The binder covers a patch of mostly β-strand surface on an HP0268 domain-containing protein, where aromatic and aliphatic side chains lie among polar groups, with loops along the edge.

Target: MTLKLAKQTKTAKQKTITLEEMEKELAKNNGQKIFYFDHDNPHKDMKAVIEHFEDEGYSVYFKEVRFGLDENDYLYEVHIL

Starting minibinder: SAKMQILAAIRTPSPENRRIIEENLQVFISIARGPGPFNYGPATRRQAVDDLREFVNRIRSSGVQDAEILEIARRLERVIAEVEAELAQ

In silico complex, binder last:
């Protein structure tokens, strides 16, 4: 499963991350990290990410973070710990 | 994971494990209390309360006699009660 990371700017190149890469990042950060995902990720994929890490024994906290007034000016914050 | 570190450290009280518990608990407490740095909504705050309750249950059911760990459980019970009262409004 591949997820779209939140863009730094509207014109930034779309970066991605896999579940395996997220697991490696968590290991590097003492088993906890905040990930930011683009709003273009399907809801079913966001749910699957949450379920994956909950099944591995993590607590996973999810929210939408707005940064502007446009309907697409938001991103997903996923706090895994 | 921070959750797993807390749960493991409860089982073997030591100065290092008490420090591990305290440090990792701060994030869960902050999420449960809401408006701080994370600013989570009620549903997420409820998830954090459920995690805090799991920690309390683990301490209370473990047979641990360490006074500092038992005081942690009492503190968590107070946080849980405060947040639950706020969420019920």

The target's strands present Ser59, Tyr61, Lys63, Glu77, His79 and Leu81, and its loops add Asn30, Gln32, Gly57 and Tyr58. Each round alters the baseline, the best design so far. All structures and binding effects here come from computation, not measurement.

## Round 1: Q5M

The Q5M variant is predicted to bind more weakly than the baseline. Gln5, in the binder's first helix, hydrogen-bonds to the target's Asn30. Methionine lacks the amide for that bond, but the variant has no reliable modelled position on the target, so the cause remains uncertain.

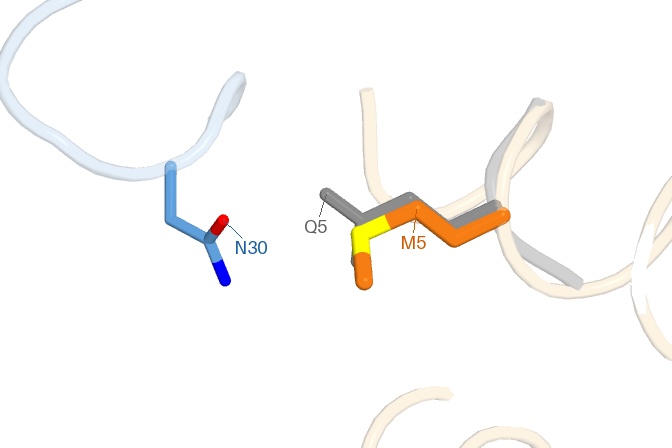
Q5M beside the target's Asn30, with the old side chain gray, the new one orange and target residues blue. Each close-up shows one of several predicted models, with close polar atoms joined by dashes; only those that persist from model to model count as bonds in the text.

## Round 2: T44R and A48L

There is reason to expect that T44R with A48L makes binding much weaker. Thr44 and Ala48, in the binder's third helix, both rest against the target's Tyr61. The larger replacements may crowd that ring, though no dependable complex emerges and their effects cannot be separated.

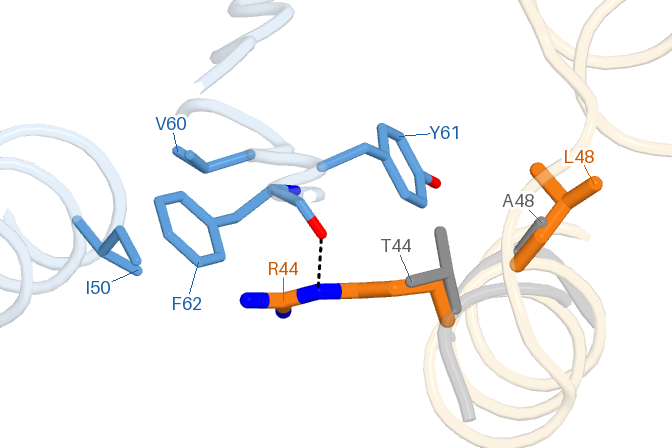
T44R and A48L with the target's Ile50, Val60, Tyr61 and Phe62.

## Round 3: I31Y

Introducing I31Y is predicted to raise binding. Ile31, in the binder's second helix, lies against the target's Tyr61. Tyrosine keeps that contact and also reaches the target's His79, packing against it and forming a hydrogen bond. A ring with a polar tip seems well suited to these aromatic, polar neighbours. Tyr31 joins the baseline.

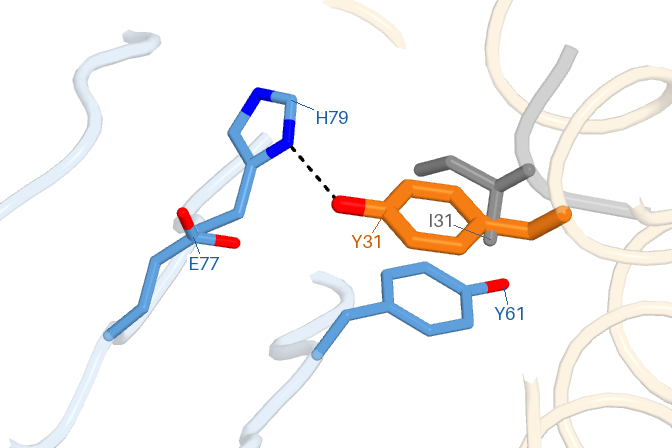
I31Y with the target's Tyr61, Glu77 and His79.

## Round 4: A48V

Here A48V sharply lowers predicted binding. The binder's Ala48 meets the target's Tyr61 with just a methyl group, and valine leaves no convincing bound arrangement. The space probably cannot hold a branched side chain, and valine also suits helices less well.

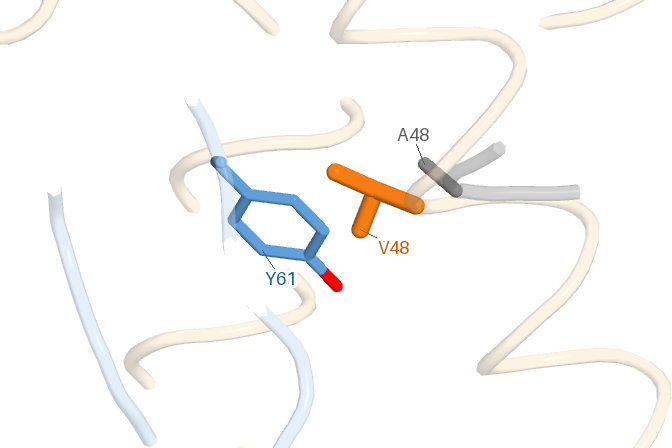
A48V beside the target's Tyr61.

## Round 5: A2W

The A2W variant is modelled as a stronger binder than the baseline. Ala2, early in the binder's first helix, touches the target's Leu81. Tryptophan spreads across the target's Leu81 and Gln32 and hydrogen-bonds to the backbone of its Asn30. The broad ring and its NH likely serve this partly greasy, partly polar edge together. Trp2 is kept.

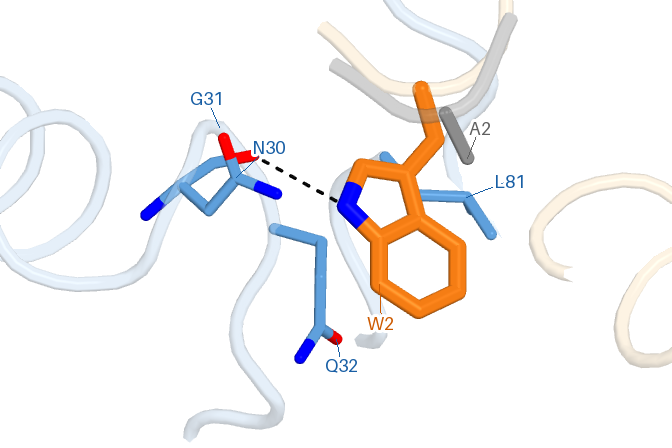
A2W with the target's Asn30, Gly31, Gln32 and Leu81.

## Round 6: S1F

We can expect S1F to make binding much weaker. Ser1, at the binder's N-terminus, sits against the target's Tyr58. Phenylalanine adds contact with the target's Asn30 and Gly31, while the binder's Gln5 loses its hydrogen bonds to Asn30. The ring may disturb the fit along this loop; extra contact is not automatically useful.

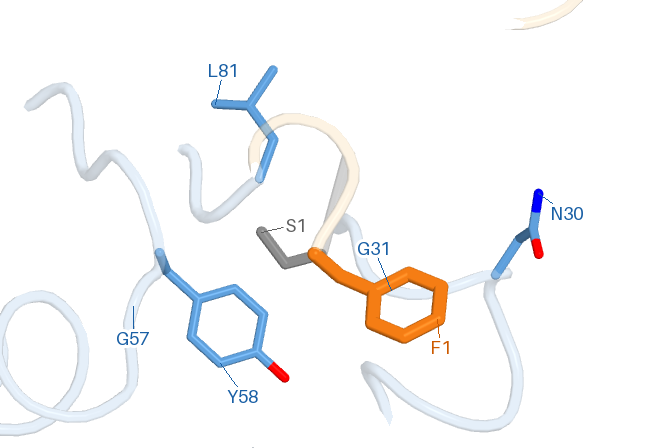
S1F with the target's Asn30, Gly31, Gly57, Tyr58 and Leu81.

## Round 7: K3Y and Q5M

Introducing K3Y and Q5M is predicted to lower binding greatly. In the binder's first helix, Lys3 grazes the target's Gly57, Ser59 and Leu81, while Gln5 bonds to its Asn30. The variant cannot be placed with confidence. Q5M was unfavourable alone on an earlier baseline, so tyrosine's share is unclear.

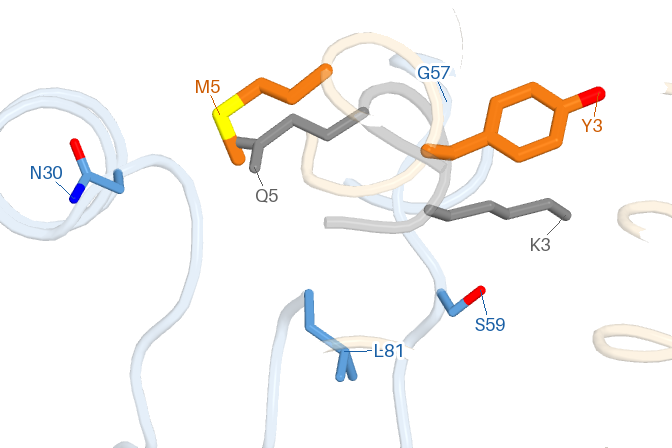
K3Y and Q5M with the target's Asn30, Gly57, Ser59 and Leu81.

## Round 8: T44A and A48L

Here T44A with A48L cuts computed binding severely. Both original binder residues lean on the target's Tyr61, and no trustworthy complex remains. Shrinking residue 44 does not rescue Leu48. Together with A48V, this suggests that position 48 has little spare room.

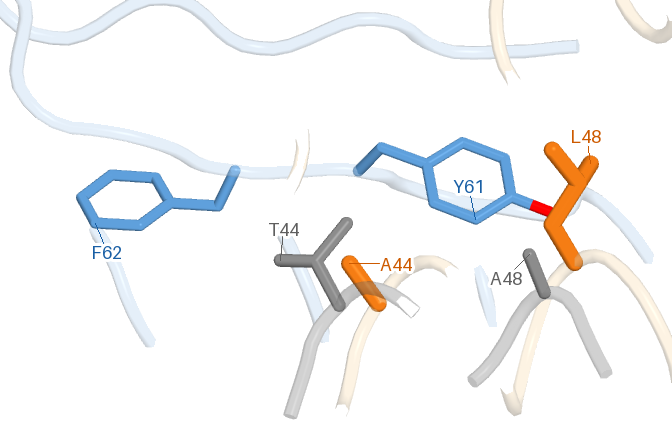
T44A and A48L with the target's Tyr61 and Phe62.

## Round 9: K3P

The K3P variant is predicted to bind far more weakly than the baseline. The binder's Lys3 only brushes the target's Gly57, Ser59 and Leu81, yet proline leaves no credible docking. Proline restricts the backbone and lacks an amide hydrogen, so it may distort the helix start that carries Trp2.

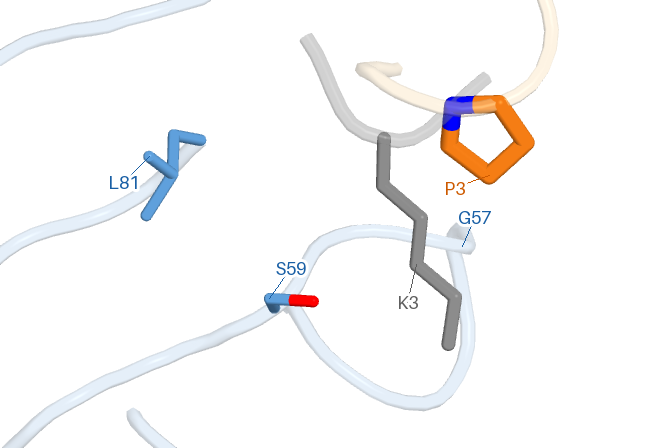
K3P with the target's Gly57, Ser59 and Leu81.

## Round 10: Y31R

There is reason to expect much weaker binding with Y31R. The binder's Tyr31 lies against the target's Tyr61 and His79 and hydrogen-bonds to the latter; arginine yields no reliable complex. It can donate hydrogen bonds, but its flexible, charged chain is probably a poor substitute for the ring's packing.

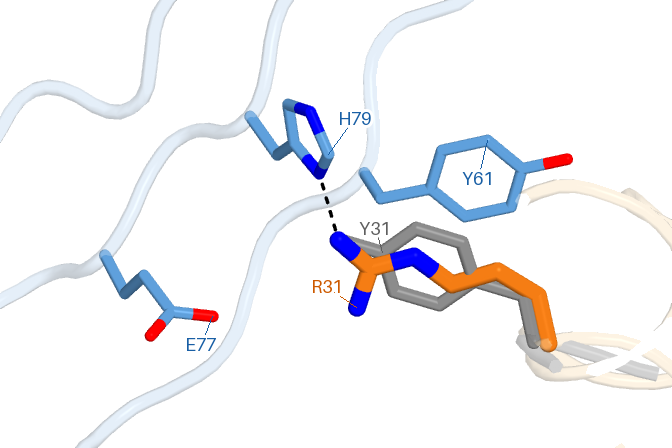
Y31R with the target's Tyr61, Glu77 and His79.

## Round 11: P35E and T44V

Introducing P35E and T44V is expected to raise binding. Binder position 35, in a loop, makes no lasting target contact either way. Val44 meets the target's Tyr61 as threonine did, with a methyl replacing the hydroxyl.

Elsewhere, the binder's Tyr40 gains packing against the target's Tyr61 and Phe62 and a hydrogen bond to its Glu77, while the binder's Phe28 leaves the target's Ser59 and Ala48 leaves Tyr61. A greasier contact or a resettled loop could explain the gain, but neither change is isolated. Both are carried forward.

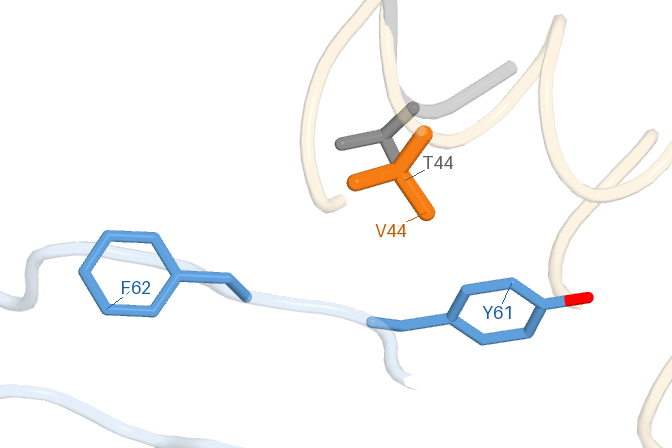
T44V with the target's Tyr61 and Phe62.

## Round 12: V27I and F28N

Here V27I with F28N lowers predicted binding steeply. In the binder's second helix, Ile27 retains valine's contact with the target's Leu81, but Asn28 only skims the Tyr61 and Leu81 that phenylalanine covered. The binder's Trp2 also trades the target's Asn30 and Gln32 for a bond to Ser59. Losing the ring is the likelier cause, though the changes come together.

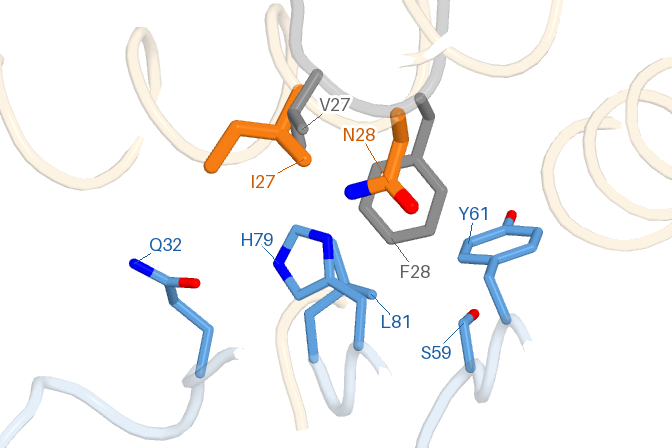
V27I and F28N with the target's Gln32, Ser59, Tyr61, His79 and Leu81.

## Round 13: Q5A

The Q5A variant is about level with the baseline in predicted binding. The binder's Gln5 hydrogen-bonds to the backbone and side chain of the target's Asn30, whereas alanine makes no steady contact. Those bonds therefore seem dispensable, and their loss alone is unlikely to explain Q5M or S1F. The baseline keeps Gln5.

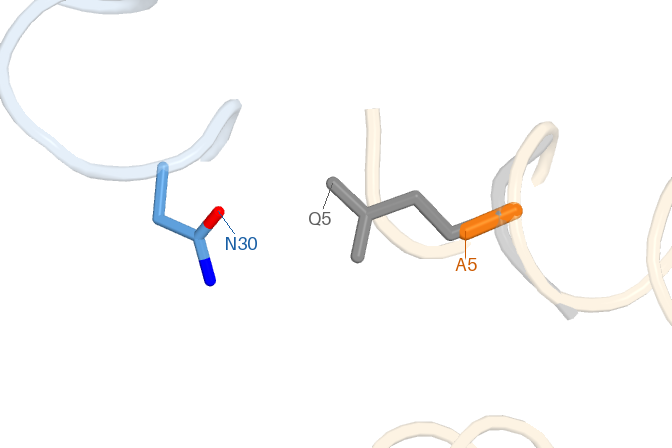
Q5A beside the target's Asn30.

## Round 14: K3Q and P37A

We can expect K3Q with P37A to make binding far weaker. The binder's Gln3 replaces lysine's glancing contacts with a hydrogen bond to the target's Ser59, while Ala37, in a loop, loses proline's faint touch on the target's Lys63. The binder's Met4 leaves the target's Gly57, and Phe28 regains Ser59. These shifts do not readily explain so large a drop.

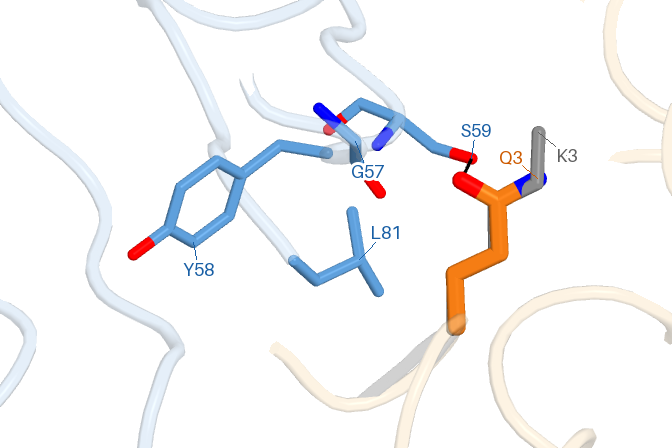
K3Q with the target's Gly57, Tyr58, Ser59 and Leu81.

## Round 15: S30L

Introducing S30L is predicted to leave binding essentially intact. Neither serine nor leucine at this position in the binder's second helix holds a contact with the target, so the added hydrophobic surface apparently has no partner. Ser30 stays.

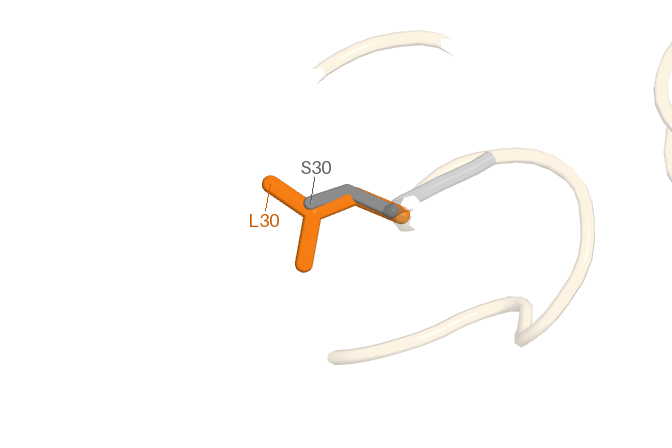
S30L, with no target residue close enough to draw.

## Round 16: M4E

Here M4E lowers modelled binding. Met4, in the binder's first helix, rests on the target's Gly57, whereas glutamate just grazes Gly57 and Glu56. The binder's Val27 also loses the target's Leu81. A carboxylate probably covers glycine's backbone poorly and may be repelled by Glu56.

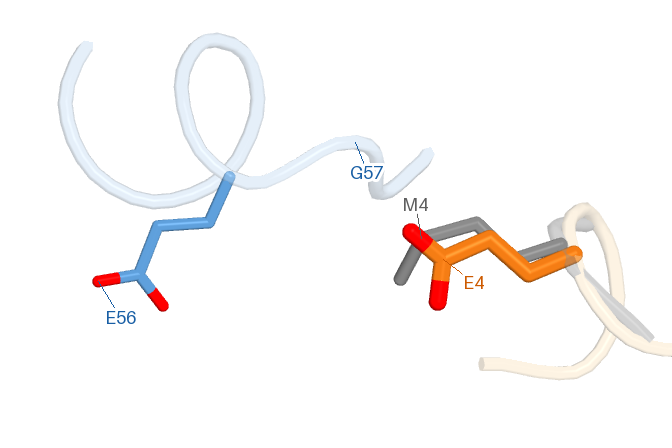
M4E with the target's Glu56 and Gly57.

## Round 17: M4F and Q5R

The variant with M4F and Q5R is predicted to be a weaker binder than the baseline. The binder's Phe4 still lies on the target's Gly57, and Arg5 preserves the hydrogen bonds to its Asn30. With the same partners engaged, the contacts do not explain the loss.

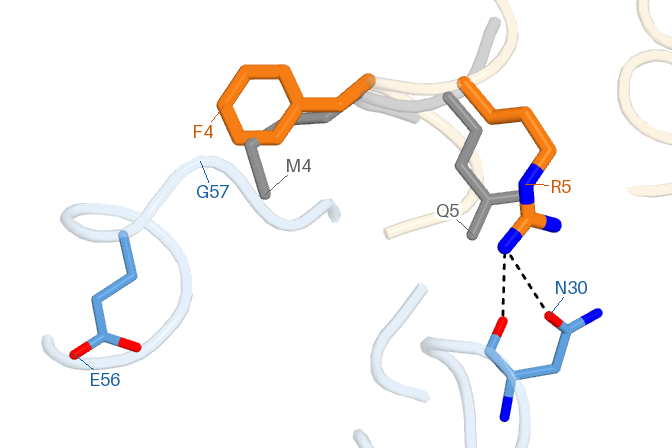
M4F and Q5R with the target's Asn30, Glu56 and Gly57.

## Round 18: F28S

There is reason to expect that F28S makes binding much weaker. The binder's Phe28 spans the target's Tyr61 and Leu81, and serine leaves no dependable bound structure. This change stands alone, supporting the inference from F28N that a small polar residue cannot replace the ring.

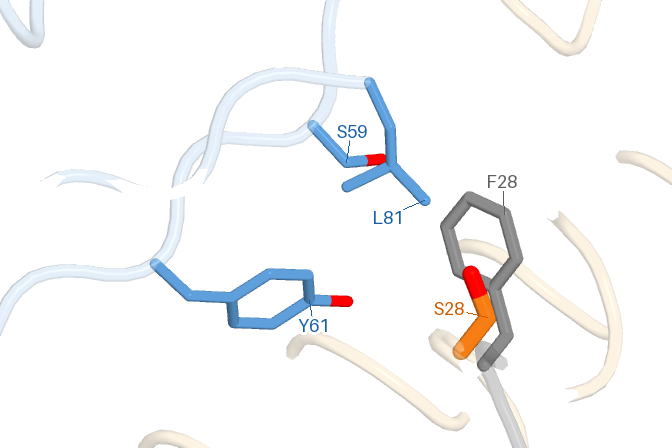
F28S with the target's Ser59, Tyr61 and Leu81.

## What this target wants

The best design comes from round 11 and carries A2W, I31Y, P35E and T44V. It is predicted to bind far better than the start, with a confidently modelled interface.

Final minibinder: SWKMQILAAIRTPSPENRRIIEENLQVFISYARGEGPFNYGPAVRRQAVDDLREFVNRIRSSGVQDAEILEIARRLERVIAEVEAELAQ

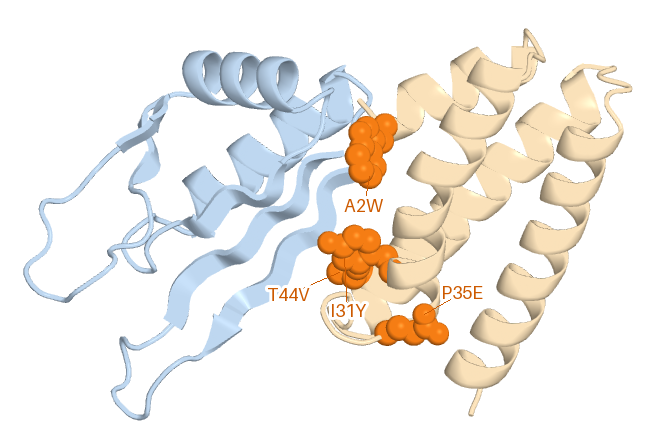
The final complex, with the target pale blue, the binder pale orange and side chains that differ from the start as orange spheres.

The predictions favor a binder built around the target's Tyr61 and Leu81. On the binder, that means a large hydrophobic residue such as Phe28 spanning both, Tyr31 reaching the target's His79, and Trp2 covering Leu81 and Gln32 while bonding to the Asn30 backbone. Beside Tyr61, they favor compact side chains, with alanine at 48 and valine at 44, although valine's benefit is not separated from that of Glu35.

The binder's Tyr40, Gln47 and Asp51 supply hydrogen bonds to the target's Glu77, Val60 backbone, and Ser59 and Tyr61, respectively, but no round tests them. Binder position 5 tolerates alanine, and position 30 tolerates leucine.

The predictions argue against extra bulk at binder positions 1 and 48, small polar residues at 28, arginine at 31, proline at 3, glutamate at 4 and methionine at 5. Above all, they favor aromatic rings that fit the target's surface, with polar groups where a partner is within reach.